Q: The target is a Rho-GAP domain-containing protein from Rhabditida.

Target sequence: MHASVLLKTFLRSLGEPVTTNALYPDLVALADVPKPGKTEAIKLIVQKLPRENYQLLKTVIKFLTKVADHSKINLMSANNLSVVFGPNLTWPTDQQVPVSQLNNLNHFCYKLIVDFEKIFEQ

Starting nanobody, numbered sequentially: QVQLQESGGGLVQAGGSLRLSCAASGGTFRDYDVGWFRQAPGKEREFVAASNSGSGITYYADSVRGRFTISRDNAKNTVYLEMNSLKPEDTAVYYCAAEELSVTSGNPYDSDDFWGQGTQVTVSS

Structure prediction before any mutation:
Amino acid sequence: MHASVLLKTFLRSLGEPVTTNALYPDLVALADVPKPGKTEAIKLIVQKLPRENYQLLKTVIKFLTKVADHSKINLMSANNLSVVFGPNLTWPTDQQVPVSQLNNLNHFCYKLIVDFEKIFEQ
Amino acid sequence: QVQLQESGGGLVQAGGSLRLSCAASGGTFRDYDVGWFRQAPGKEREFVAASNSGSGITYYADSVRGRFTISRDNAKNTVYLEMNSLKPEDTAVYYCAAEELSVTSGNPYDSDDFWGQGTQVTVSS
Repeated sequence: MHASVLLKTFLRSLGEPVTTNALYPDLVALADVPKPGKTEAIKLIVQKLPRENYQLLKTVIKFLTKVADHSKINLMSANNLSVVFGPNLTWPTDQQVPVSQLNNLNHFCYKLIVDFEKIFEQ
Repeated sequence: QVQLQESGGGLVQAGGSLRLSCAASGGTFRDYDVGWFRQAPGKEREFVAASNSGSGITYYADSVRGRFTISRDNAKNTVYLEMNSLKPEDTAVYYCAAEELSVTSGNPYDSDDFWGQGTQVTVSS
């Protein structure tokens, strides 16, 4: 899909992740949050973003929710989208990371998609 | 599959305390992350507190941090929510939930959620 390629390229072009380098430790710490609390923890992290980053992230995730709503037709489930877009929302600056940390960052993207309404103010 | 039953709700005056219990059958809490949620009339269900299955790490919503404590007794297969300094805003039906990763799904992010029926907490001014 042409729109997805352009979006990934744009997100990578920003100079730092849309989630910012400053919040990367908070995103890593999500691994320690008990599963029932992860959505609330994510909401609080996202609220720390600069206004411009918050609005951009919200717009991107809203688009991904619409793509996921048609997953039975286009095979782009929230799981598949999180694997594709997770690395384009956040990444480490200077170290190789364990596979478990990469999986946790993809899970962050997954929760943004499936819990969009709870995480983002309307 | 695990079944959950909450108890300990009731009427209490502002500033008072209650302890909610969540008893599990058909499974053991040792294997689950556990959470407490609440729903006030006309509002969406909101997160209150959670505890990890293994590490015992806890996490609290800002509105209850410092007043509420989640704890486990694995020998009794029971989870508790100790609620102190209660406010009228804490009035809600309180639900216990157990969550684990799905063992039958090919999706590594899927989890199975199991919910209790809820217990009413009413805080009068």

A: All structures and outcomes here are computed predictions, untested by experiment.

Q: The first candidate changes the binder's Thr104 to Leu and Gly106 to Ser, in CDR3. Neither old residue steadily touches the target. What happens?

A: It is a far poorer predicted binder, with no reliable pose. The contacts don't explain why.

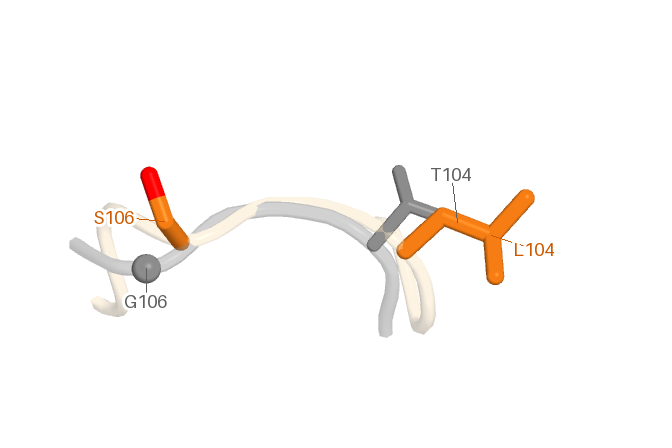
Thr104 to Leu and Gly106 to Ser, with no target residue nearby; close-ups show old side chains gray, new ones orange and target residues blue. Dashes in these pictures mark polar contacts in a single prediction; the text counts only contacts that most of the models share.

Q: What about Thr104 to Leu with Ile57 to Ser? Ile57, in CDR2, rests against the target's Asp32.

A: Again a far poorer predicted binder, with no dependable placement. Leu104 is common to both candidates and so is suspect, though never tested alone.

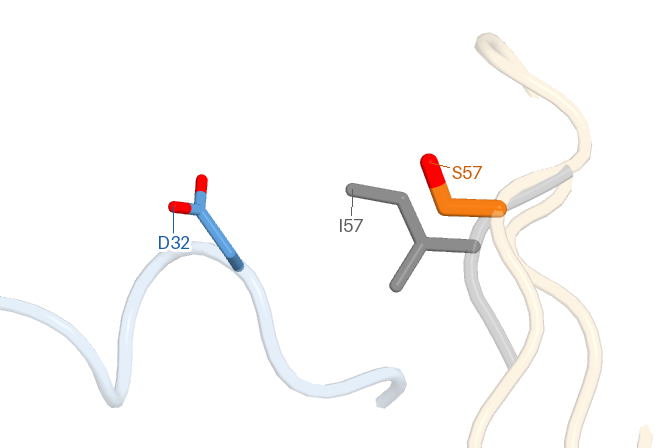
Ile57 to Ser beside the target's Asp32.

Q: And Gly35 to Asn in CDR1, with Asp110 to Asn in CDR3? They graze the target's Pro36 and Tyr110, respectively.

A: This is a much poorer predicted binder, and its position is uncertain. A side chain at 35 may crowd Pro36, or the lost charge may matter.

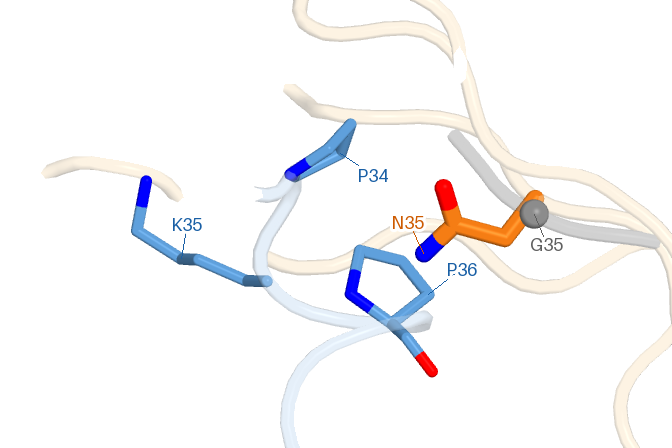
Gly35 to Asn, laid onto the parent's pose, near the target's Pro34, Lys35 and Pro36.

Q: Next come Val34 to Asp in CDR1 and Tyr59 to Phe in CDR2. Val34 brushes the target's Pro36, while Tyr59 lies against its Val33, Pro34 and Ala41.

A: The candidate is a better predicted binder and becomes the parent. Asp34 still only brushes Pro36, but Phe59 adds the target's Gly37 and Glu40, perhaps settling closer without the hydroxyl. The binder's Glu100 and Leu101 gain backbone hydrogen bonds to the target's Lys35, which loses its packing with Leu101 and its salt bridge to the binder's Asp33.

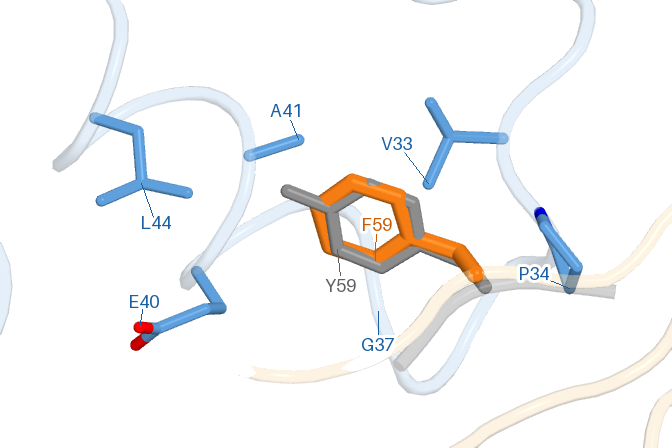
Tyr59 to Phe among the target's Val33, Pro34, Gly37, Glu40 and Ala41.

Q: Suppose Phe59 goes back to Tyr on that five-residue patch, and Gly106, grazing the target's Asn79, goes to Ser?

A: That makes a far poorer predicted binder. Ser106 gains a backbone hydrogen bond to Asn79, but Tyr59 loses Gly37 and Glu40, suggesting that the hydroxyl hinders packing.

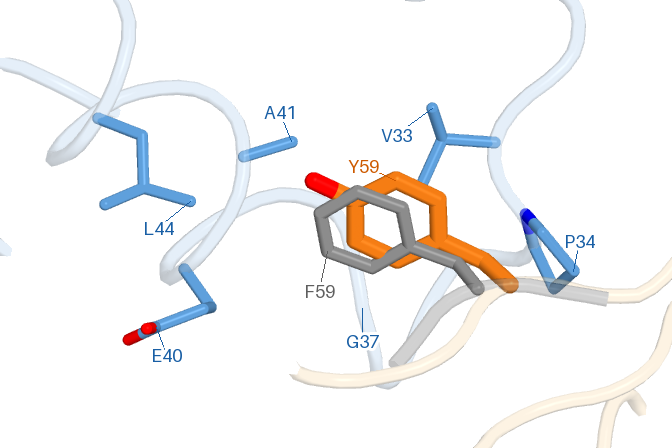
Phe59 to Tyr beside the target's Val33, Pro34, Gly37, Glu40 and Ala41.

Q: What if Phe59 to Tyr comes with Ser111 to Ala? Ser111, in CDR3, lightly touches the target's Lys35.

A: The result is a much poorer predicted binder, lacking a convincing pose. Looser packing at 59 and losing a hydroxyl near Lys35 could both contribute.

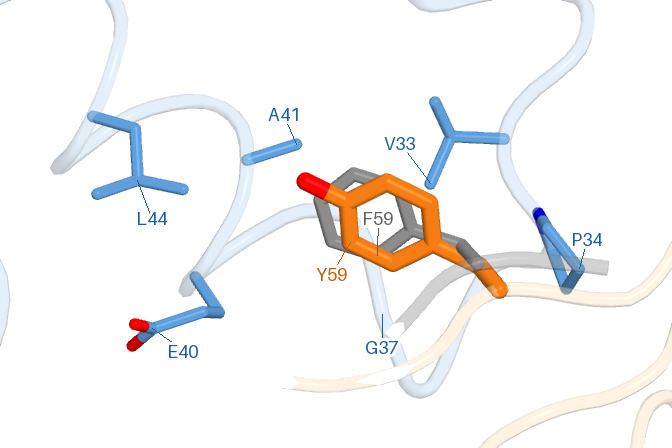
Phe59 to Tyr near the target's Val33, Pro34, Gly37 and Ala41.

Q: How about Gly35 to Arg and Leu101 to Thr? Gly35 skims the target's Pro36, and Leu101's backbone bonds to its Lys35.

A: A far poorer predicted binder, with no settled pose. Arginine may be too bulky and brings positive charge near Lys35, while branched threonine could distort CDR3.

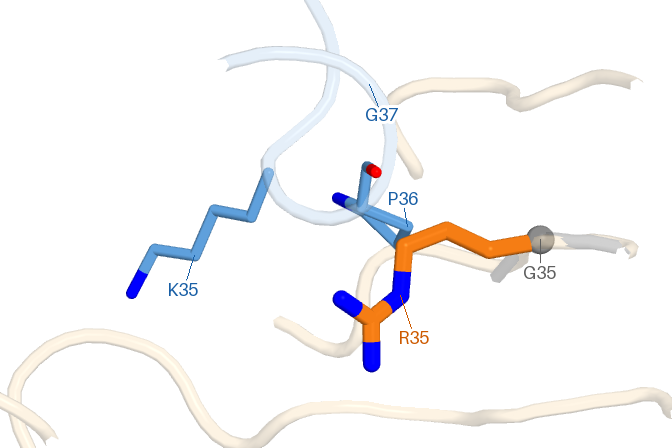
Gly35 to Arg, laid onto the parent's pose, near the target's Lys35, Pro36 and Gly37.

Q: And Gly35 to Asp, by the same proline, with Asp110 to Gly? The binder's Asp110 now hydrogen-bonds to the target's Tyr110.

A: It too is a far poorer predicted binder, not reliably placed. Glycine cannot make a side-chain hydrogen bond. Neutral, positive and negative replacements at 35 all fare badly, hinting at limited room, though each has a companion edit.

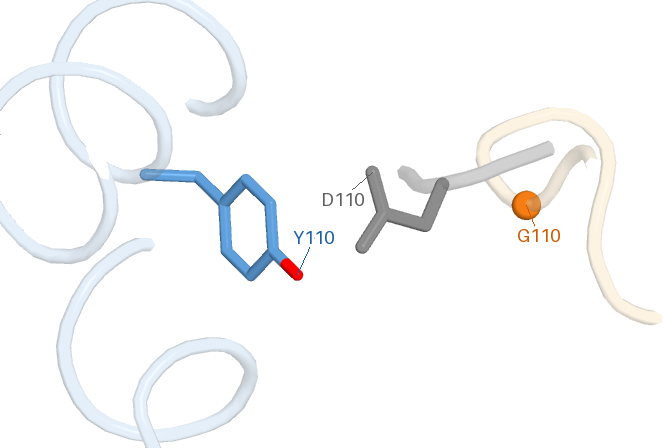
Asp110 to Gly, laid onto the parent's pose, beside the target's Tyr110.

Q: In CDR2, Ala50 sits against the target's Pro34 and Pro36, and Ile57 against its Asp32. What do Ala50 to Val and Ile57 to Thr do?

A: They give a much poorer predicted binder with an unresolved pose. Valine may overfill the space by the rigid prolines, but the threonine could share responsibility.

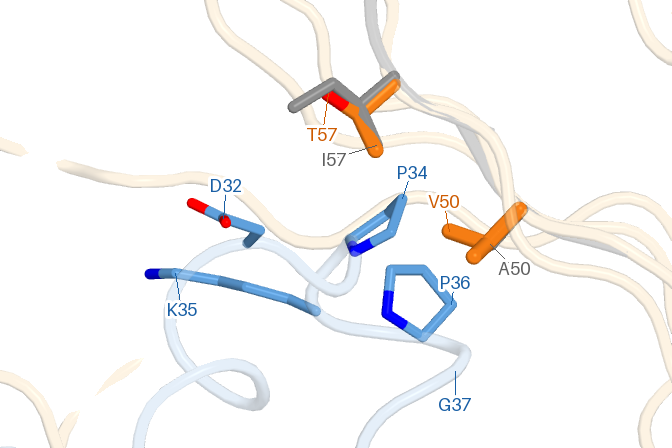
Ala50 to Val and Ile57 to Thr, laid onto the parent's pose, near the target's Asp32, Pro34 and Pro36.

Q: What of Asp33 to Glu and Phe59 to Leu? Asp33, in CDR1, touches the target's Pro34 through Pro36 and hydrogen-bonds to its Lys35 backbone. Phe59 covers its usual patch.

A: The candidate is a far poorer predicted binder, and no trustworthy pose emerges. Glutamate may overreach that bond, and leucine lacks the ring's broad face.

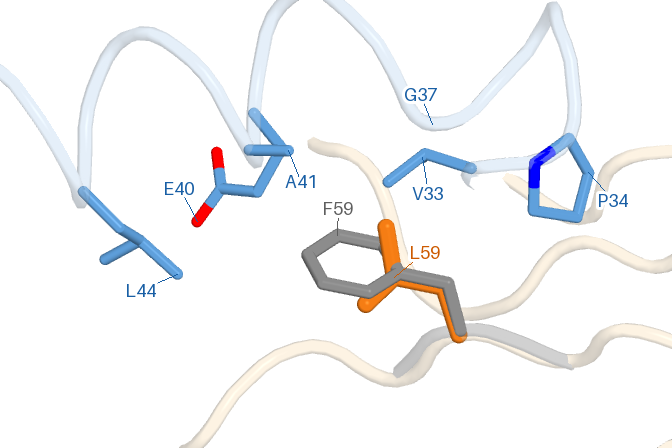
Phe59 to Leu, laid onto the parent's pose, near the target's Val33, Pro34, Gly37, Glu40 and Ala41.

Q: Now take Asn52 to Ser in CDR2, with Gly106 to Ser. Asn52 leans on the target's Pro34, and Gly106 grazes its Asn79.

A: This is a better predicted binder, and both edits carry forward into the new parent. The serines keep the old contacts. Elsewhere, the binder's Asn107 gains packing against the target's Tyr110, and Ser111 hydrogen-bonds to the target's Lys35. A smaller residue at 52 may let the loops settle. Ser106 also appears in two poorer candidates, so its effect is unclear.

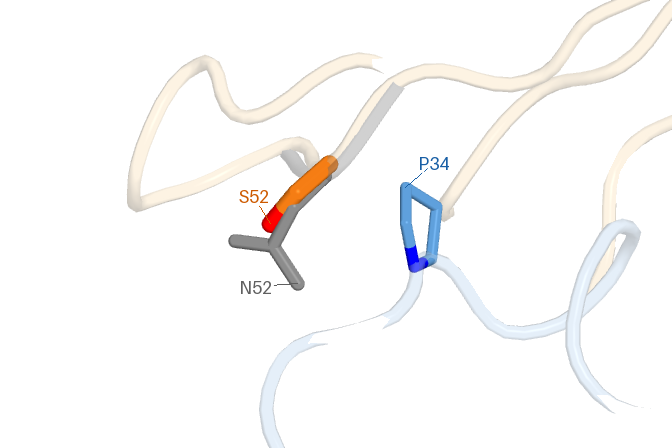
Asn52 to Ser beside the target's Pro34.

Q: What about Ile57 to Ser, next to the target's Asp32, with Tyr109 to Phe? Tyr109, in CDR3, contacts the target's Asn79, Val83, Asn106, His107 and Tyr110, with a backbone hydrogen bond to His107.

A: As a predicted binder it is about level with the parent, which stays. Phe109 keeps all those contacts, so the hydroxyl seems dispensable. Ser57 trades packing for a hydrogen bond to Asp32's backbone, and Phe59 loses the target's Pro34.

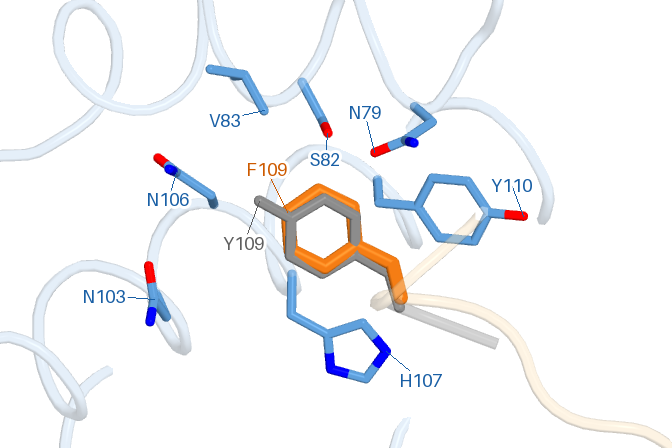
Tyr109 to Phe among the target's Asn79, Val83, Asn106, His107 and Tyr110.

Q: And Phe59 to Tyr, on the same patch as before, with Glu100 to Asp? Glu100's backbone bonds to the target's Lys35.

A: A poorer predicted binder results. Asp100 keeps that bond, but Tyr59 again loses the target's Gly37 and Glu40. The binder's Leu101 and Ser111 lose their bonds to Lys35, and Asn107 its packing on the target's Tyr110. Either edit might shift CDR3.

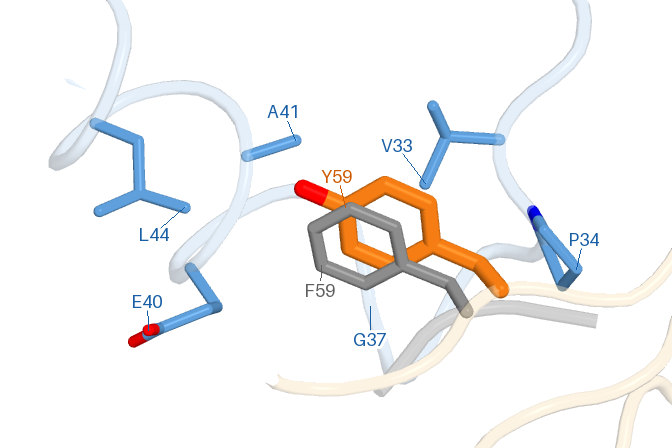
Phe59 to Tyr facing the target's Val33, Pro34, Gly37, Glu40 and Ala41.

Q: How do Asp33 to Ile and Tyr109 to Ile fare? Asp33 holds the target's Lys35 backbone, and Tyr109 spans the helical surface around its His107.

A: They yield a far poorer predicted binder with no clear pose. Isoleucine's side chain cannot hydrogen-bond, and it probably covers less surface than a ring.

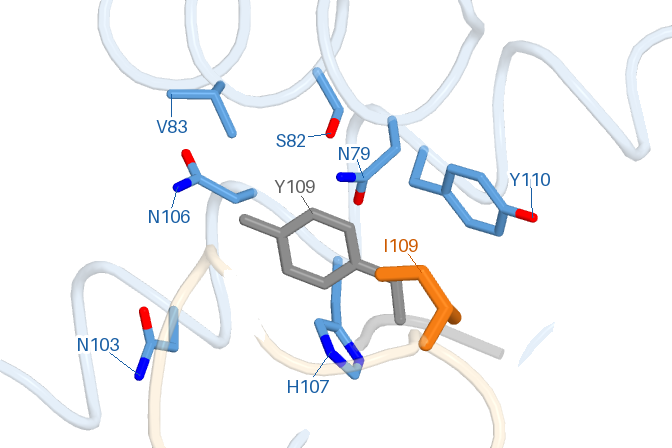
Tyr109 to Ile near the target's Asn79, Val83, Asn106, His107 and Tyr110.

Q: What about Ser52 to Met and Ser111 to Glu? Ser52 touches the target's Pro34, and Ser111 hydrogen-bonds to its Lys35.

A: This is a much poorer predicted binder, without a credible placement. Although glutamate could in principle pair with lysine, either longer side chain may not fit.

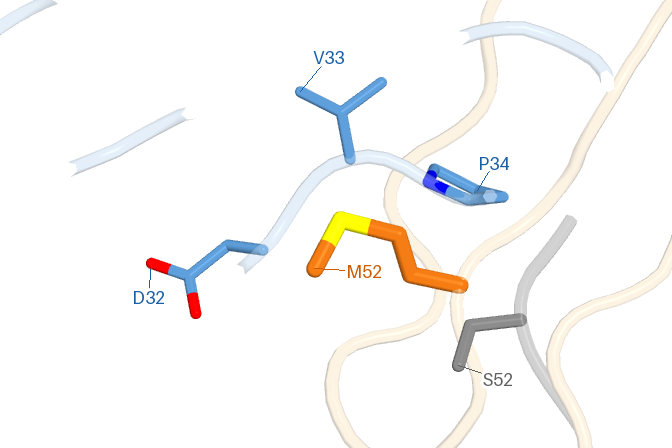
Ser52 to Met near the target's Asp32, Val33 and Pro34.

Q: And Asn107 to Gly with Ser111 to Asn? Asn107 packs against and hydrogen-bonds to the target's Tyr110, while Ser111 bonds to its Lys35.

A: The candidate is a poorer predicted binder. Gly107 merely brushes the target's Asn79, and Asn111 its Lys35. The binder's Tyr109 loses its bond to the target's His107, and Asp110 its packing on Tyr110. CDR3 probably loosens at both sites.

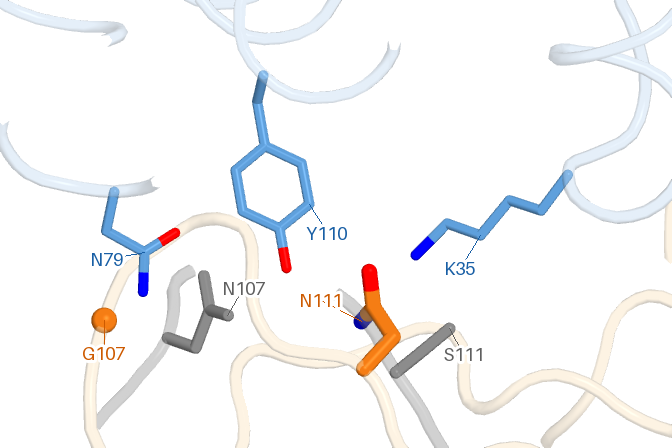
Asn107 to Gly and Ser111 to Asn near the target's Lys35, Asn79 and Tyr110.

Q: Which design is best overall?

A: The one carrying Val34 to Asp, Asn52 to Ser, Tyr59 to Phe and Gly106 to Ser. It is a far better predicted binder than the start, with a moderately confident interface.

Final sequence: QVQLQESGGGLVQAGGSLRLSCAASGGTFRDYDDGWFRQAPGKEREFVAASSSGSGITFYADSVRGRFTISRDNAKNTVYLEMNSLKPEDTAVYYCAAEELSVTSSNPYDSDDFWGQGTQVTVSS

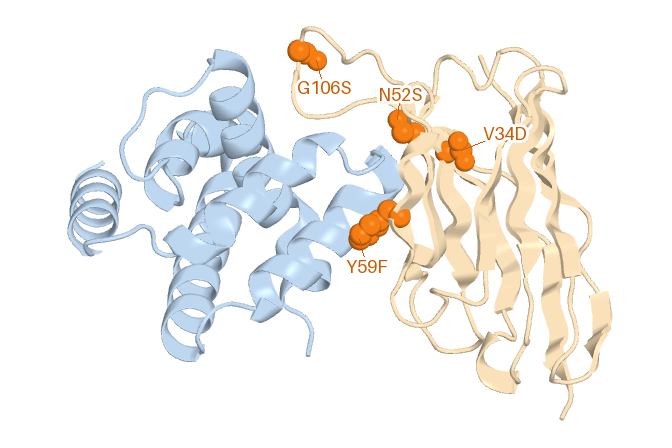
The final complex, target pale blue and binder pale orange, with changed side chains as orange spheres.

Q: What does this target want from a binder?

A: The predictions favor gripping two sites, though paired edits leave individual contributions uncertain. Around the target's Pro34, Lys35 and Pro36, they favor binder rings at Phe59 and the framework's Phe37 and Phe47, with small residues at Gly35, Ala50 and Ser52. The target's Lys35 takes hydrogen bonds from Asp33, Ser111 and the backbone of Glu100 and Leu101.

On the helical surface around the target's His107 and Tyr110, they favor a ring at binder position 109, either Tyr or Phe, flanked by polar Asn107 and Asp110.

They disfavor enlarging the small residues, restoring Tyr59, swapping the rings at 59 or 109 for aliphatic chains, removing the hydrogen-bonding side chains at 33, 107, 110 or 111, and possibly placing Leu at 104.